Target, NYN domain-containing protein: MIVRNKEQRIVVLVDVQNLYYSAKNLYNSRINFKNLLKLAIQSRNLTRAIAYVIKSDINEKESDFFSAINEAGFEVKEKDLQIFPGGNKKGDWDVGIAMDAIRLGQKVDSVILISGDGDYIPVVNYLQQSLGCLVEIIAFGKTCSKNLIDIADSFTDIENFKKDLLFMKKDANHGYSLPRFTSPLSRNASHKPQLK

Starting nanobody (VHH), numbered sequentially along the chain: QVQLQESGGGLVQAGGSLRLSCAASGSTSSIDFTGWYRQAPGKQRELVAVIGGSETTYADSVKGRFTISRDNAKNTVYLQMDSLRPEDTAVYYCNAVDLSSSLQDYWGQGTQVTVSS

Computed backbone of the complex, before any changes:
């Protein structure tokens, strides 16, 4: 476990689809993005927080979901879903997130990557070895790459904070509708959290 | 690319049983979750059951009545539905998910389950 101090400059990068599918499939649950950001910051000096999303079609529920993430404190970066011959759909942020981590990592003490995807291992190694950054991973332990956990300077398992970070549809006090990323016909979503 | 084919739907009396099958073909090695969703007329699609590795997840409305299982040799996921009720009437969809930070989840065409009273 690394020591965190209030003067550390940090950047937070969130792979939204990785978290969305893990929360949905492991716990039939949604992510409280405001509480997630609070957990990631831990009273340090946040420079930027970026959430990376895939946009399938323009619809009200998807727009509400992205607005809720923005209202939680994230800059939202969107990428369109690509449809290839044969009906295959692809949208992924792997290269984009890695390039932003390299660019922003030059200006911070710690990069906080919120994803369990082992495809980030090469960029984690680069940030640590070439830029001298700490790299902190926040993800679901059950679906996170073991090798990613092993190389991180810190790993925070979302499953240890389920009460604060996950909520059910029936607990819509701070909820948003989930977008439907997957219909062959079209996709849909939410309502926003209430803050004090 | 992954293709999912559902089978096993049909008409059944309340209290009866059905077993749904989802056979996966294509590039299945990166699939993290396979599961079942359902959509009744006028309602949103809802999770029924999901299996991934050794973990299973069930909607509260089906716990104790439905069982999801996997046959790796046949690349097939099953949903055993027991003690069926009229409110289980829906189109049931197979879903497979790849977590590699892409929007790569796959859906079958759906199979109708109708439970008569």
């Amino acid at each position: 476990m690394i020591v965190r101090n209030k003067e550390q400059r940090i950047v937070v990068l969130v792979d939204v689809q990785n978290l969305y599918y893990s929360a949905k499939n492991l716990y039939n649950s949604r992510i409280n993005f405001k509480n997630l950001l609070k957990l990631a910051i831990q009273s340090r000096n946040l420079t930027r927080a970026i959430a990376y999303v895939i946009k399938s079609d323009i619809n009200e529920k998807e727009s509400d979901f992205f607005s809720a993430i923005n209202e939680a404190g994230f800059e939202v970066k969107e990428k369109d879903l690509q449809i290839f011959p044969g009906g295959n759909k692809k949208g992924d942020w792997d290269v984009g997130i890695a390039m932003d981590a390299i660019r922003l990592g030059q200006k911070v003490d710690s990069v906080i990557l919120i994803s369990g995807d082992g495809d980030y291992i090469p960029v984690v190694n680069y940030l640590q070895q070439s830029l001298g950054c700490l790299v902190e991973i926040i993800a679901f332990g059950k679906t996170c790459s073991k090798n990613l956990i092993d190389i991180a300077d810190s790993f925070t398992d979302i499953e240890n904070f389920k009460k604060d970070l996950l909520f059910m549809k029936k607990d819509a006090n701070h909820g948003y509708s989930l977008p439907r990323f997957t219909s062959p016909l079209s996709r849909n979503a939410s309502h926003k959290p209430q803050l004090k | 690319q992954v293709q999912l084919q559902e089978s096993g739907g049909g008409l059944v009396q309340a209290g009866g049983s059905l077993r749904l099958s989802c056979a996966a073909s294509g590039s299945t090695s990166s699939i993290d979750f396979t599961g079942w969703y359902r959509q009744a007329p006028g309602k949103q699609r809802e999770l029924v059951a999901v299996i991934g590795g050794s973990e299973t997840t069930y909607a509260d409305s089906v716990k104790g009545r439905f069982t999801i299982s996997r046959d790796n040799a046949k690349n097939t996921v099953y949903l055993q539905m027991d003690s069926l009720r009229p409110e289980d009437t829906a189109v049931y969809y197979c879903n497979a998910v790849d977590l590699s930070s892409s929007l790569q989840d796959y859906w079958g065409q759906g199979t109708q389950v109708t439970v008569s009273s």

All structures and outcomes here are computed rather than measured, with the effect of each mutation inferred from a model of the complex.

## Candidate 1

With G52D/T57S/Q104P, binding is predicted to weaken. In the starting binder, Thr57 in CDR2 hydrogen-bonds to the backbone of target Asn25 and Leu26, Gly52 has no stable contact, and Gln104 in CDR3 only grazes target Lys89 and Lys90. Serine keeps the hydroxyl, but aspartate adds charge and proline restricts the loop. The candidate cannot be placed reliably on the target, and the cause is unresolved.

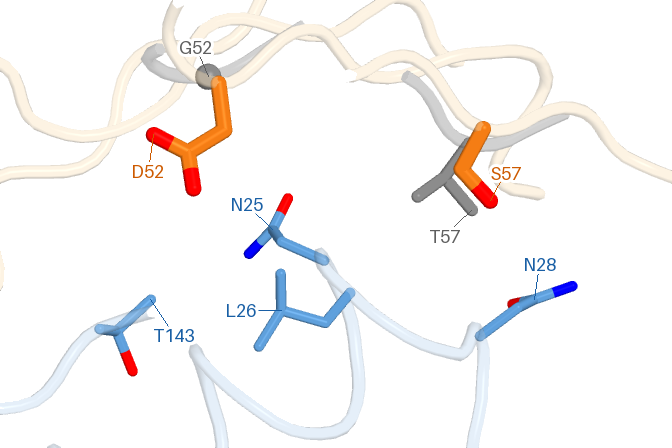
T57S and G52D overlaid on the earlier pose near Asn25, Leu26, Asn28 and Thr143, with old side chains gray, new ones orange and target residues blue. Dashes in these pictures mark polar contacts in a single prediction; the text counts only contacts that most of the models share.

## Candidate 2

The binder bearing E55D/L99Y/D105N is predicted to engage the target less tightly than the running best does. Binder Glu55 in CDR2 forms a salt bridge with target Lys142. In CDR3, Leu99 lies against target Tyr21 and Thr143, and Asp105 hydrogen-bonds to Tyr21. The mutations shorten the first, enlarge the second and neutralize the third. Any could contribute, and no dependable pose emerges.

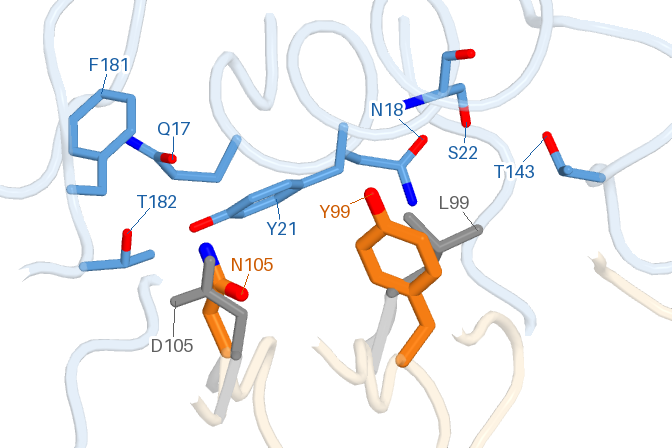
L99Y and D105N overlaid on the earlier pose near target Asn18, Tyr21 and Thr143.

## Candidate 3

When V50L/E55Y is introduced into the running best, predicted binding declines. Binder Val50 in CDR2 rests against Asn25 in a target helix, and Glu55 reaches target Lys142. Both replacements are bulkier and may fit poorly, though the model's placement is too uncertain to tell.

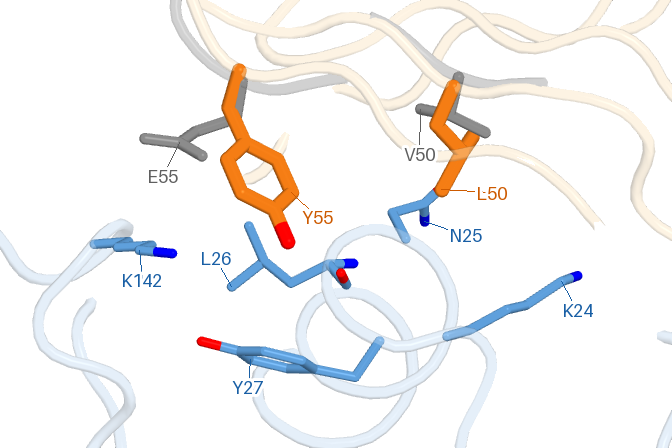
E55Y and V50L overlaid on the earlier pose near target Asn25, Leu26 and Lys142.

## Candidate 4

With S100R, predicted binding improves. Like the serine before it, binder Arg100 in CDR3 only brushes target Asp94, Asp117 and Asp119. A positive charge may suit this acidic patch even without a stable salt bridge. Elsewhere, binder Gln44 meets target Lys61, and binder Asp60 forms a salt bridge with target Lys170. This candidate becomes the running best.

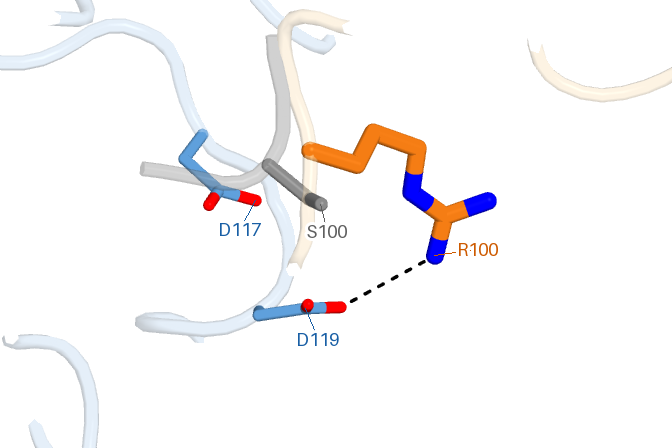
S100R beside target Asp117 and Asp119.

## Candidate 5

The binder bearing F33D/Y106N is expected to engage the target far less tightly than the running best does. Binder Phe33 in CDR1 nestles against target Asn25, Leu26 and Thr143, whereas Tyr106 in CDR3 has no lasting contact. The model finds no convincing pose. Trading a contacting ring for a small acid is the likelier cause, but the mutations are not separated.

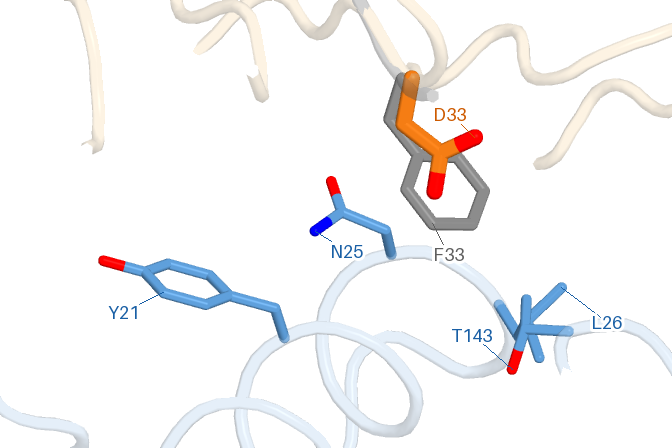
F33D overlaid on the earlier pose near target Asn25, Leu26 and Thr143.

## Candidate 6

When F33L/L99I/Y106L is introduced into the running best, predicted binding declines sharply. Binder positions 33 and 99 stay hydrophobic, but one loses its flat ring and the other now branches next to the backbone. Both original residues touch target Thr143, so shape may matter here as well as hydrophobicity. With the pose uncertain, Y106L cannot be ruled out either.

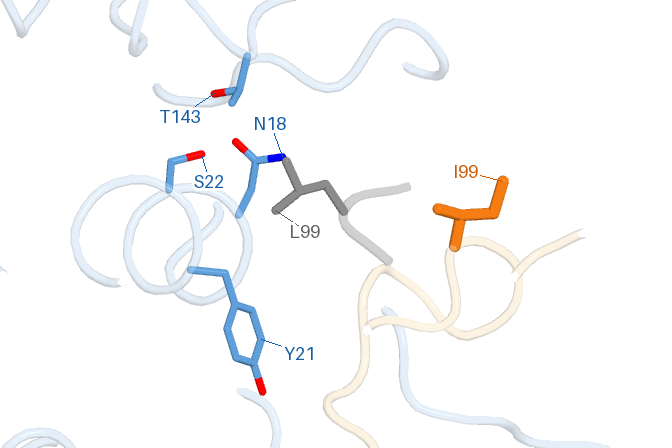
L99I overlaid on the earlier pose near target Asn18, Tyr21 and Thr143.

## Candidate 7

With E55K/D105E, binding is predicted to improve. Binder position 55 gives up its salt bridge to target Lys142, but the new lysine lies along target Leu26, Tyr27 and Lys142 and hydrogen-bonds to the Leu26 backbone. Binder Glu105 keeps the hydrogen bond to target Tyr21 and adds one to Thr182. Longer reach may help at either site.

The pose shifts, bringing binder Phe33 against target Ser22, while binder Gln44, Leu47 and Asp60 lose their contacts. Both mutations are carried forward.

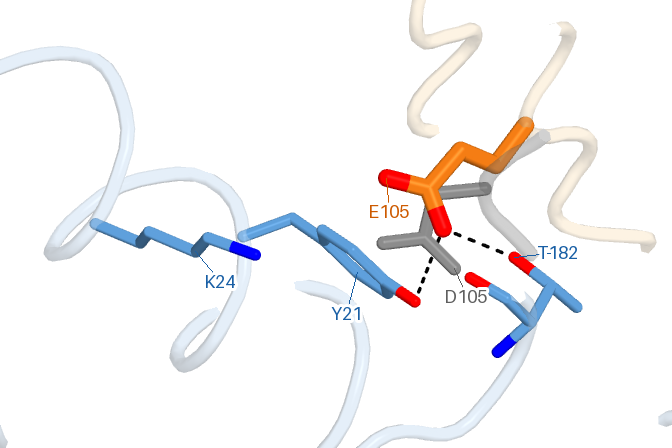
D105E beside target Tyr21, Lys24 and Thr182.

## Candidate 8

The binder bearing L99K is predicted to engage the target much less tightly than the running best does. Binder Leu99 sits against target Tyr21 and Thr143, and this mutation alone leaves the model without a reliable pose. A long, charged side chain probably cannot reproduce leucine's compact nonpolar fit.

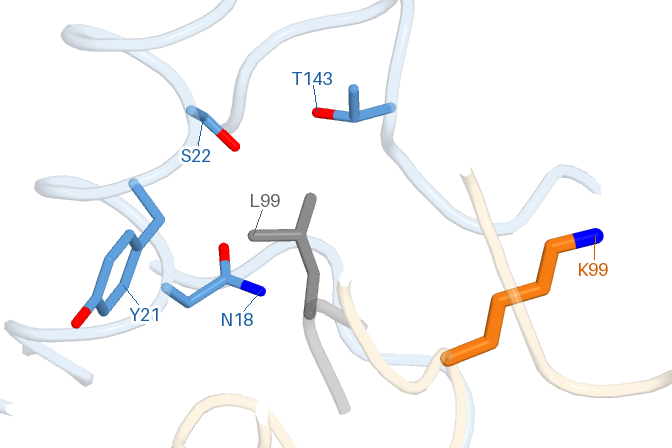
L99K overlaid on the earlier pose near target Tyr21 and Thr143.

## Candidate 9

When R100K/E105W is introduced into the running best, predicted binding falls steeply. Lysine preserves the charge at binder position 100, which only skims target Asp117 and Asp119. Tryptophan replaces the carboxylate that hydrogen-bonds to target Tyr21 and Thr182 with a large ring. That looks the more disruptive mutation, though it is not isolated and the binder's placement is unclear.

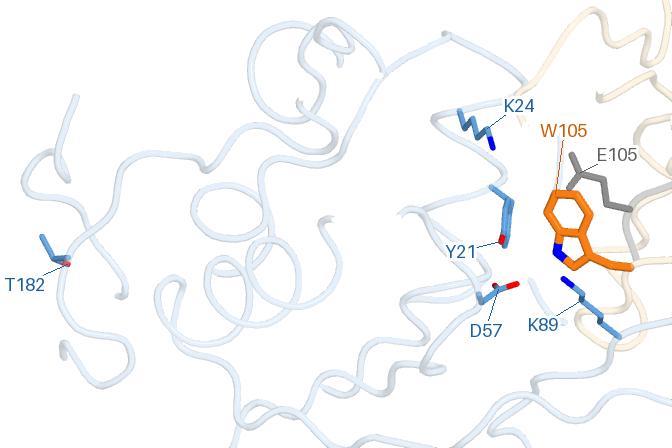
E105W with target Tyr21, Lys24 and Thr182.

## Candidate 10

With L103P, predicted binding holds roughly steady. Binder Leu103 in CDR3 has no stable contact in the running best, and proline comes only lightly against target Lys89 and Lys90. The pose moves and binder Phe33 leaves target Ser22. The loop seems to tolerate proline, but the running best is unchanged.

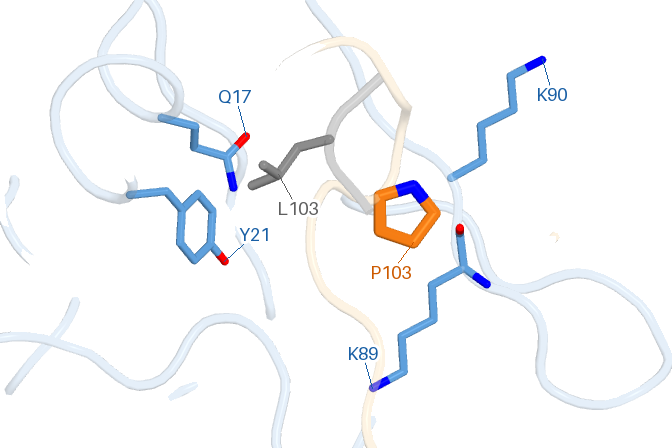
L103P near target Lys89 and Lys90.

## Candidate 11

The binder bearing L99A is expected to engage the target far less tightly than the running best does. Alanine removes most of the side chain that meets target Tyr21 and Thr143, and no trustworthy pose remains. Together with L99K, this suggests that the site needs both leucine's volume and its nonpolar character.

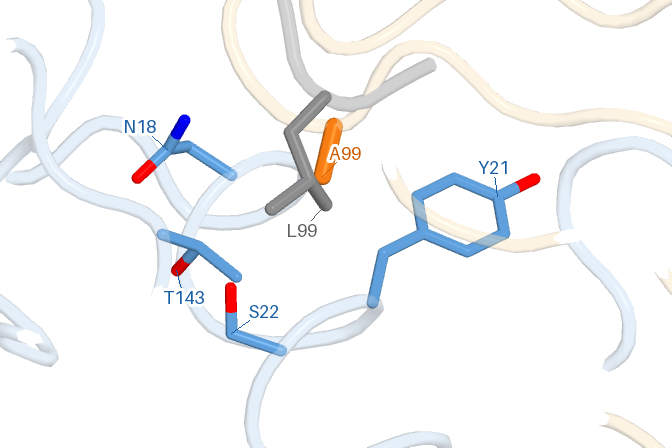
L99A with target Tyr21 and Thr143.

## Candidate 12

When A59L/L103P/Q104K is introduced into the running best, predicted binding improves. None of these binder positions had a stable contact. Now Lys104 lies against target Gln17 and Tyr21, plausibly through its long aliphatic stem, while Leu59 in CDR2 grazes target Asn28 and Pro103 grazes Lys89. As the pose shifts, binder framework Leu47 regains target Asn28, and binder Leu99 leaves Tyr21.

L103P alone was neutral, so the gain probably involves one or both of the other mutations. All three are carried forward.

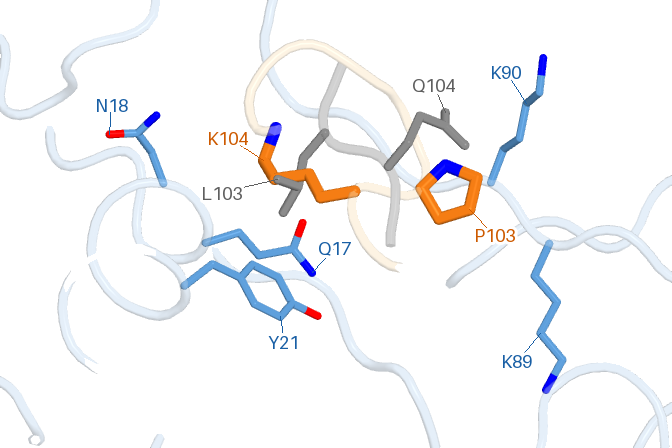
L103P and Q104K near target Gln17, Tyr21 and Lys89, with the old binder overlaid on the new pose.

## Candidate 13

With T57K/S102K/E105L, binding is predicted to weaken greatly. All three binder residues make hydrogen bonds in the running best: Thr57 to the backbone of target Asn25 and Leu26, Ser102 in CDR3 to the backbone of target Gly91, and Glu105 to target Tyr21. Glu105 also pairs with target Lys24. The lysines may be too long for such close contacts, and leucine has no polar group. The model settles on no pose, leaving their shares unknown.

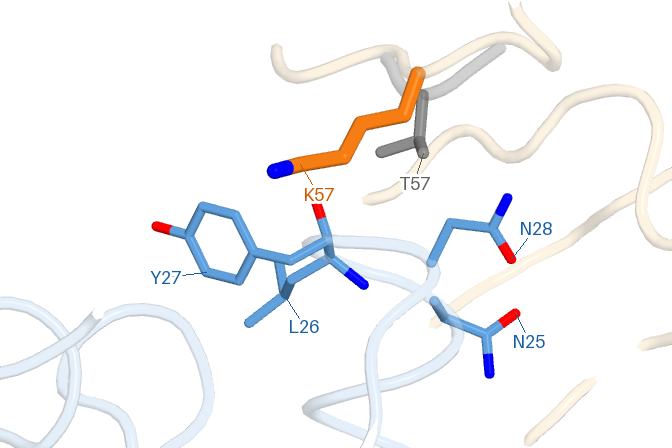
T57K overlaid on the earlier pose near target Asn25, Leu26 and Tyr27.

## Candidate 14

The binder bearing V97A/L99T/P103M is predicted to engage the target much less tightly than the running best does. In CDR3, Val97 rests on target Tyr21, Leu99 on Thr143, and Pro103 lightly meets Lys89. The candidate shrinks the first two, frees the backbone at the third and has no reliable placement. Given L99A, losing the leucine may be enough to explain this.

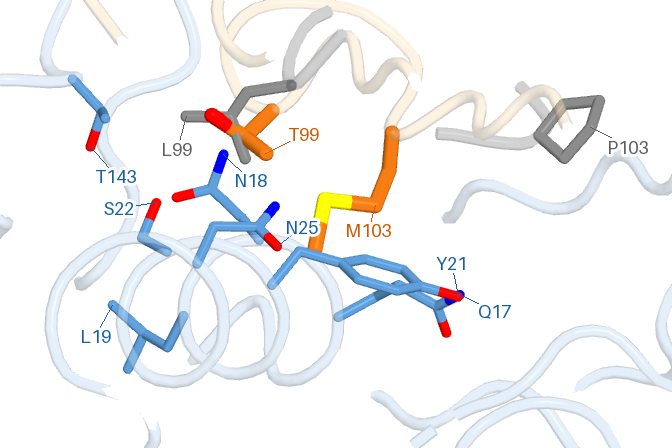
L99T and P103M with target Gln17, Tyr21 and Thr143.

## Candidate 15

When V97F is introduced into the running best, predicted binding declines sharply. Binder Val97 already touches target Tyr21. A phenylalanine might in principle stack with that ring, but the model yields no credible pose, suggesting that the space suits something of valine's size.

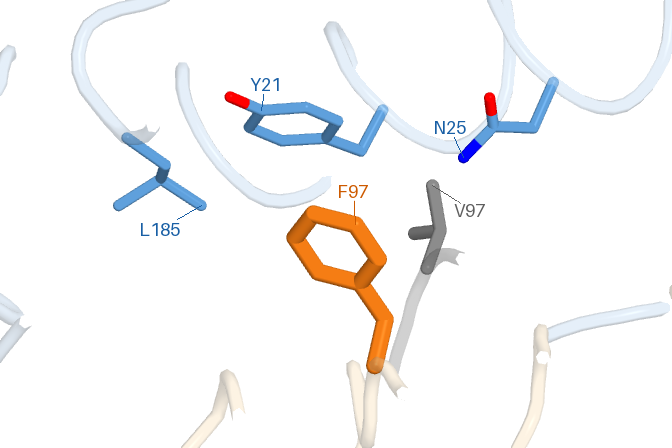
V97F with target Tyr21, Asn25 and Leu185.

## Candidate 16

With G53Q/Y106F, predicted binding improves. Binder Gly53 in CDR2 only brushed target Leu26 and Lys142, and glutamine makes no stable contact. Neither does tyrosine or phenylalanine at binder position 106. The pose shifts, but the contacts do not explain the gain. Both mutations enter the running best.

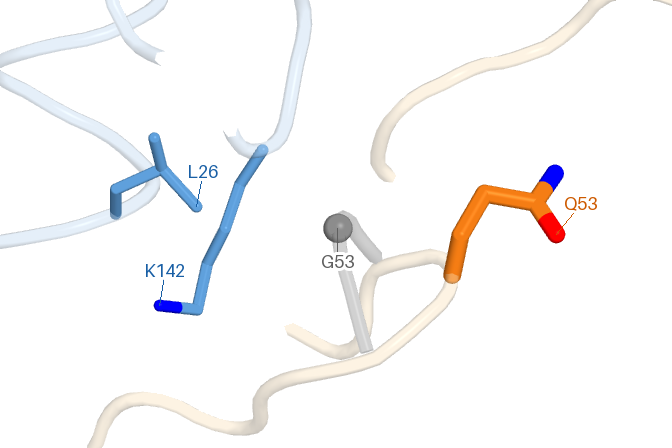
G53Q near target Leu26 and Lys142.

## Candidate 17

The binder bearing F33H/K55I/E105M is expected to engage the target far less tightly than the running best does. Histidine makes the ring against target Ser22, Asn25, Leu26 and Thr143 smaller and more polar. Isoleucine lacks lysine's reach along target Leu26, Tyr27 and Lys142, and methionine lacks the carboxylate that hydrogen-bonds to target Tyr21. Any of these could contribute, and the binder cannot be placed with confidence.

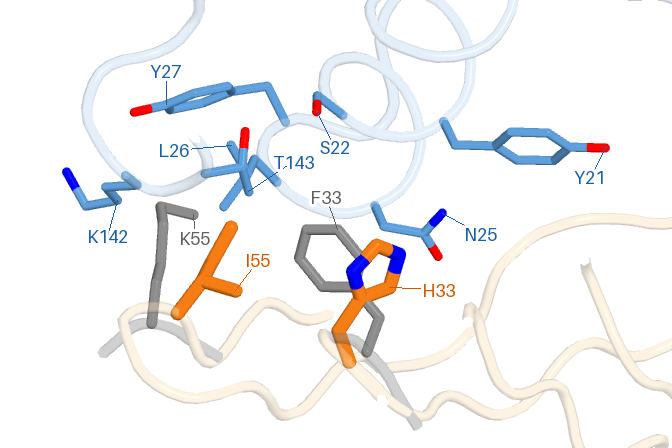
K55I and F33H overlaid on the earlier pose near target Asn25, Leu26, Tyr27 and Lys142.

## The final design

The best design overall is candidate 16, carrying G53Q/E55K/A59L/S100R/L103P/Q104K/D105E/Y106F. It has a confidently modelled interface and is predicted to bind far better than the starting nanobody.

Final sequence: QVQLQESGGGLVQAGGSLRLSCAASGSTSSIDFTGWYRQAPGKQRELVAVIGQSKTTYLDSVKGRFTISRDNAKNTVYLQMDSLRPEDTAVYYCNAVDLRSSPKEFWGQGTQVTVSS

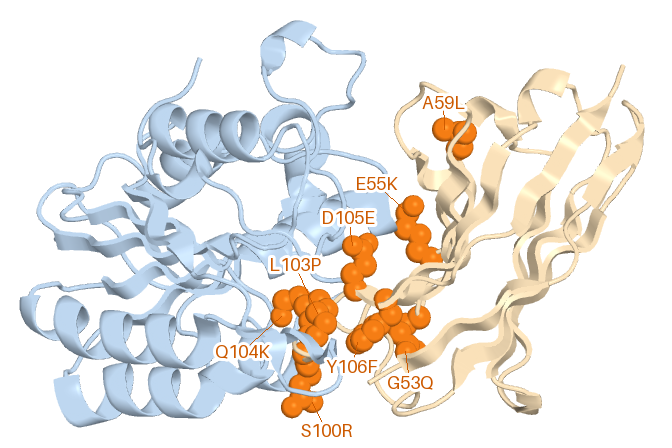
The final complex, with the target pale blue, the binder pale orange and side chains that differ from the start as orange spheres.

## What the target wants

The predictions favor a binder that covers the target's helical surface from Gln17 to Tyr27 and the nearby Lys142 and Thr143. Close-fitting nonpolar side chains form the core: binder Phe33 against target Ser22, Asn25, Leu26 and Thr143, Val97 against Tyr21, and Leu99 against Thr143. The binder's framework helps, with Tyr37 hydrogen-bonding to target Asn25 and joining Arg45 and Trp107 against target Phe181.

Around this core, the predictions favor small hydroxyl residues at binder positions 57 and 102, where Thr and Ser bond to the target backbone. Long charged residues suit the rest: Lys55 along target Leu26 and Tyr27, Lys104 and Glu105 at target Tyr21, and Arg100 near the target's aspartates. Of these, only Arg100 was tested alone.

The clearest things to avoid are shrinking or charging binder Leu99 and putting a large ring at position 97. Replacing Phe33 or removing the acid at 105 also always accompanies weaker predicted binding, though only in combination with other mutations.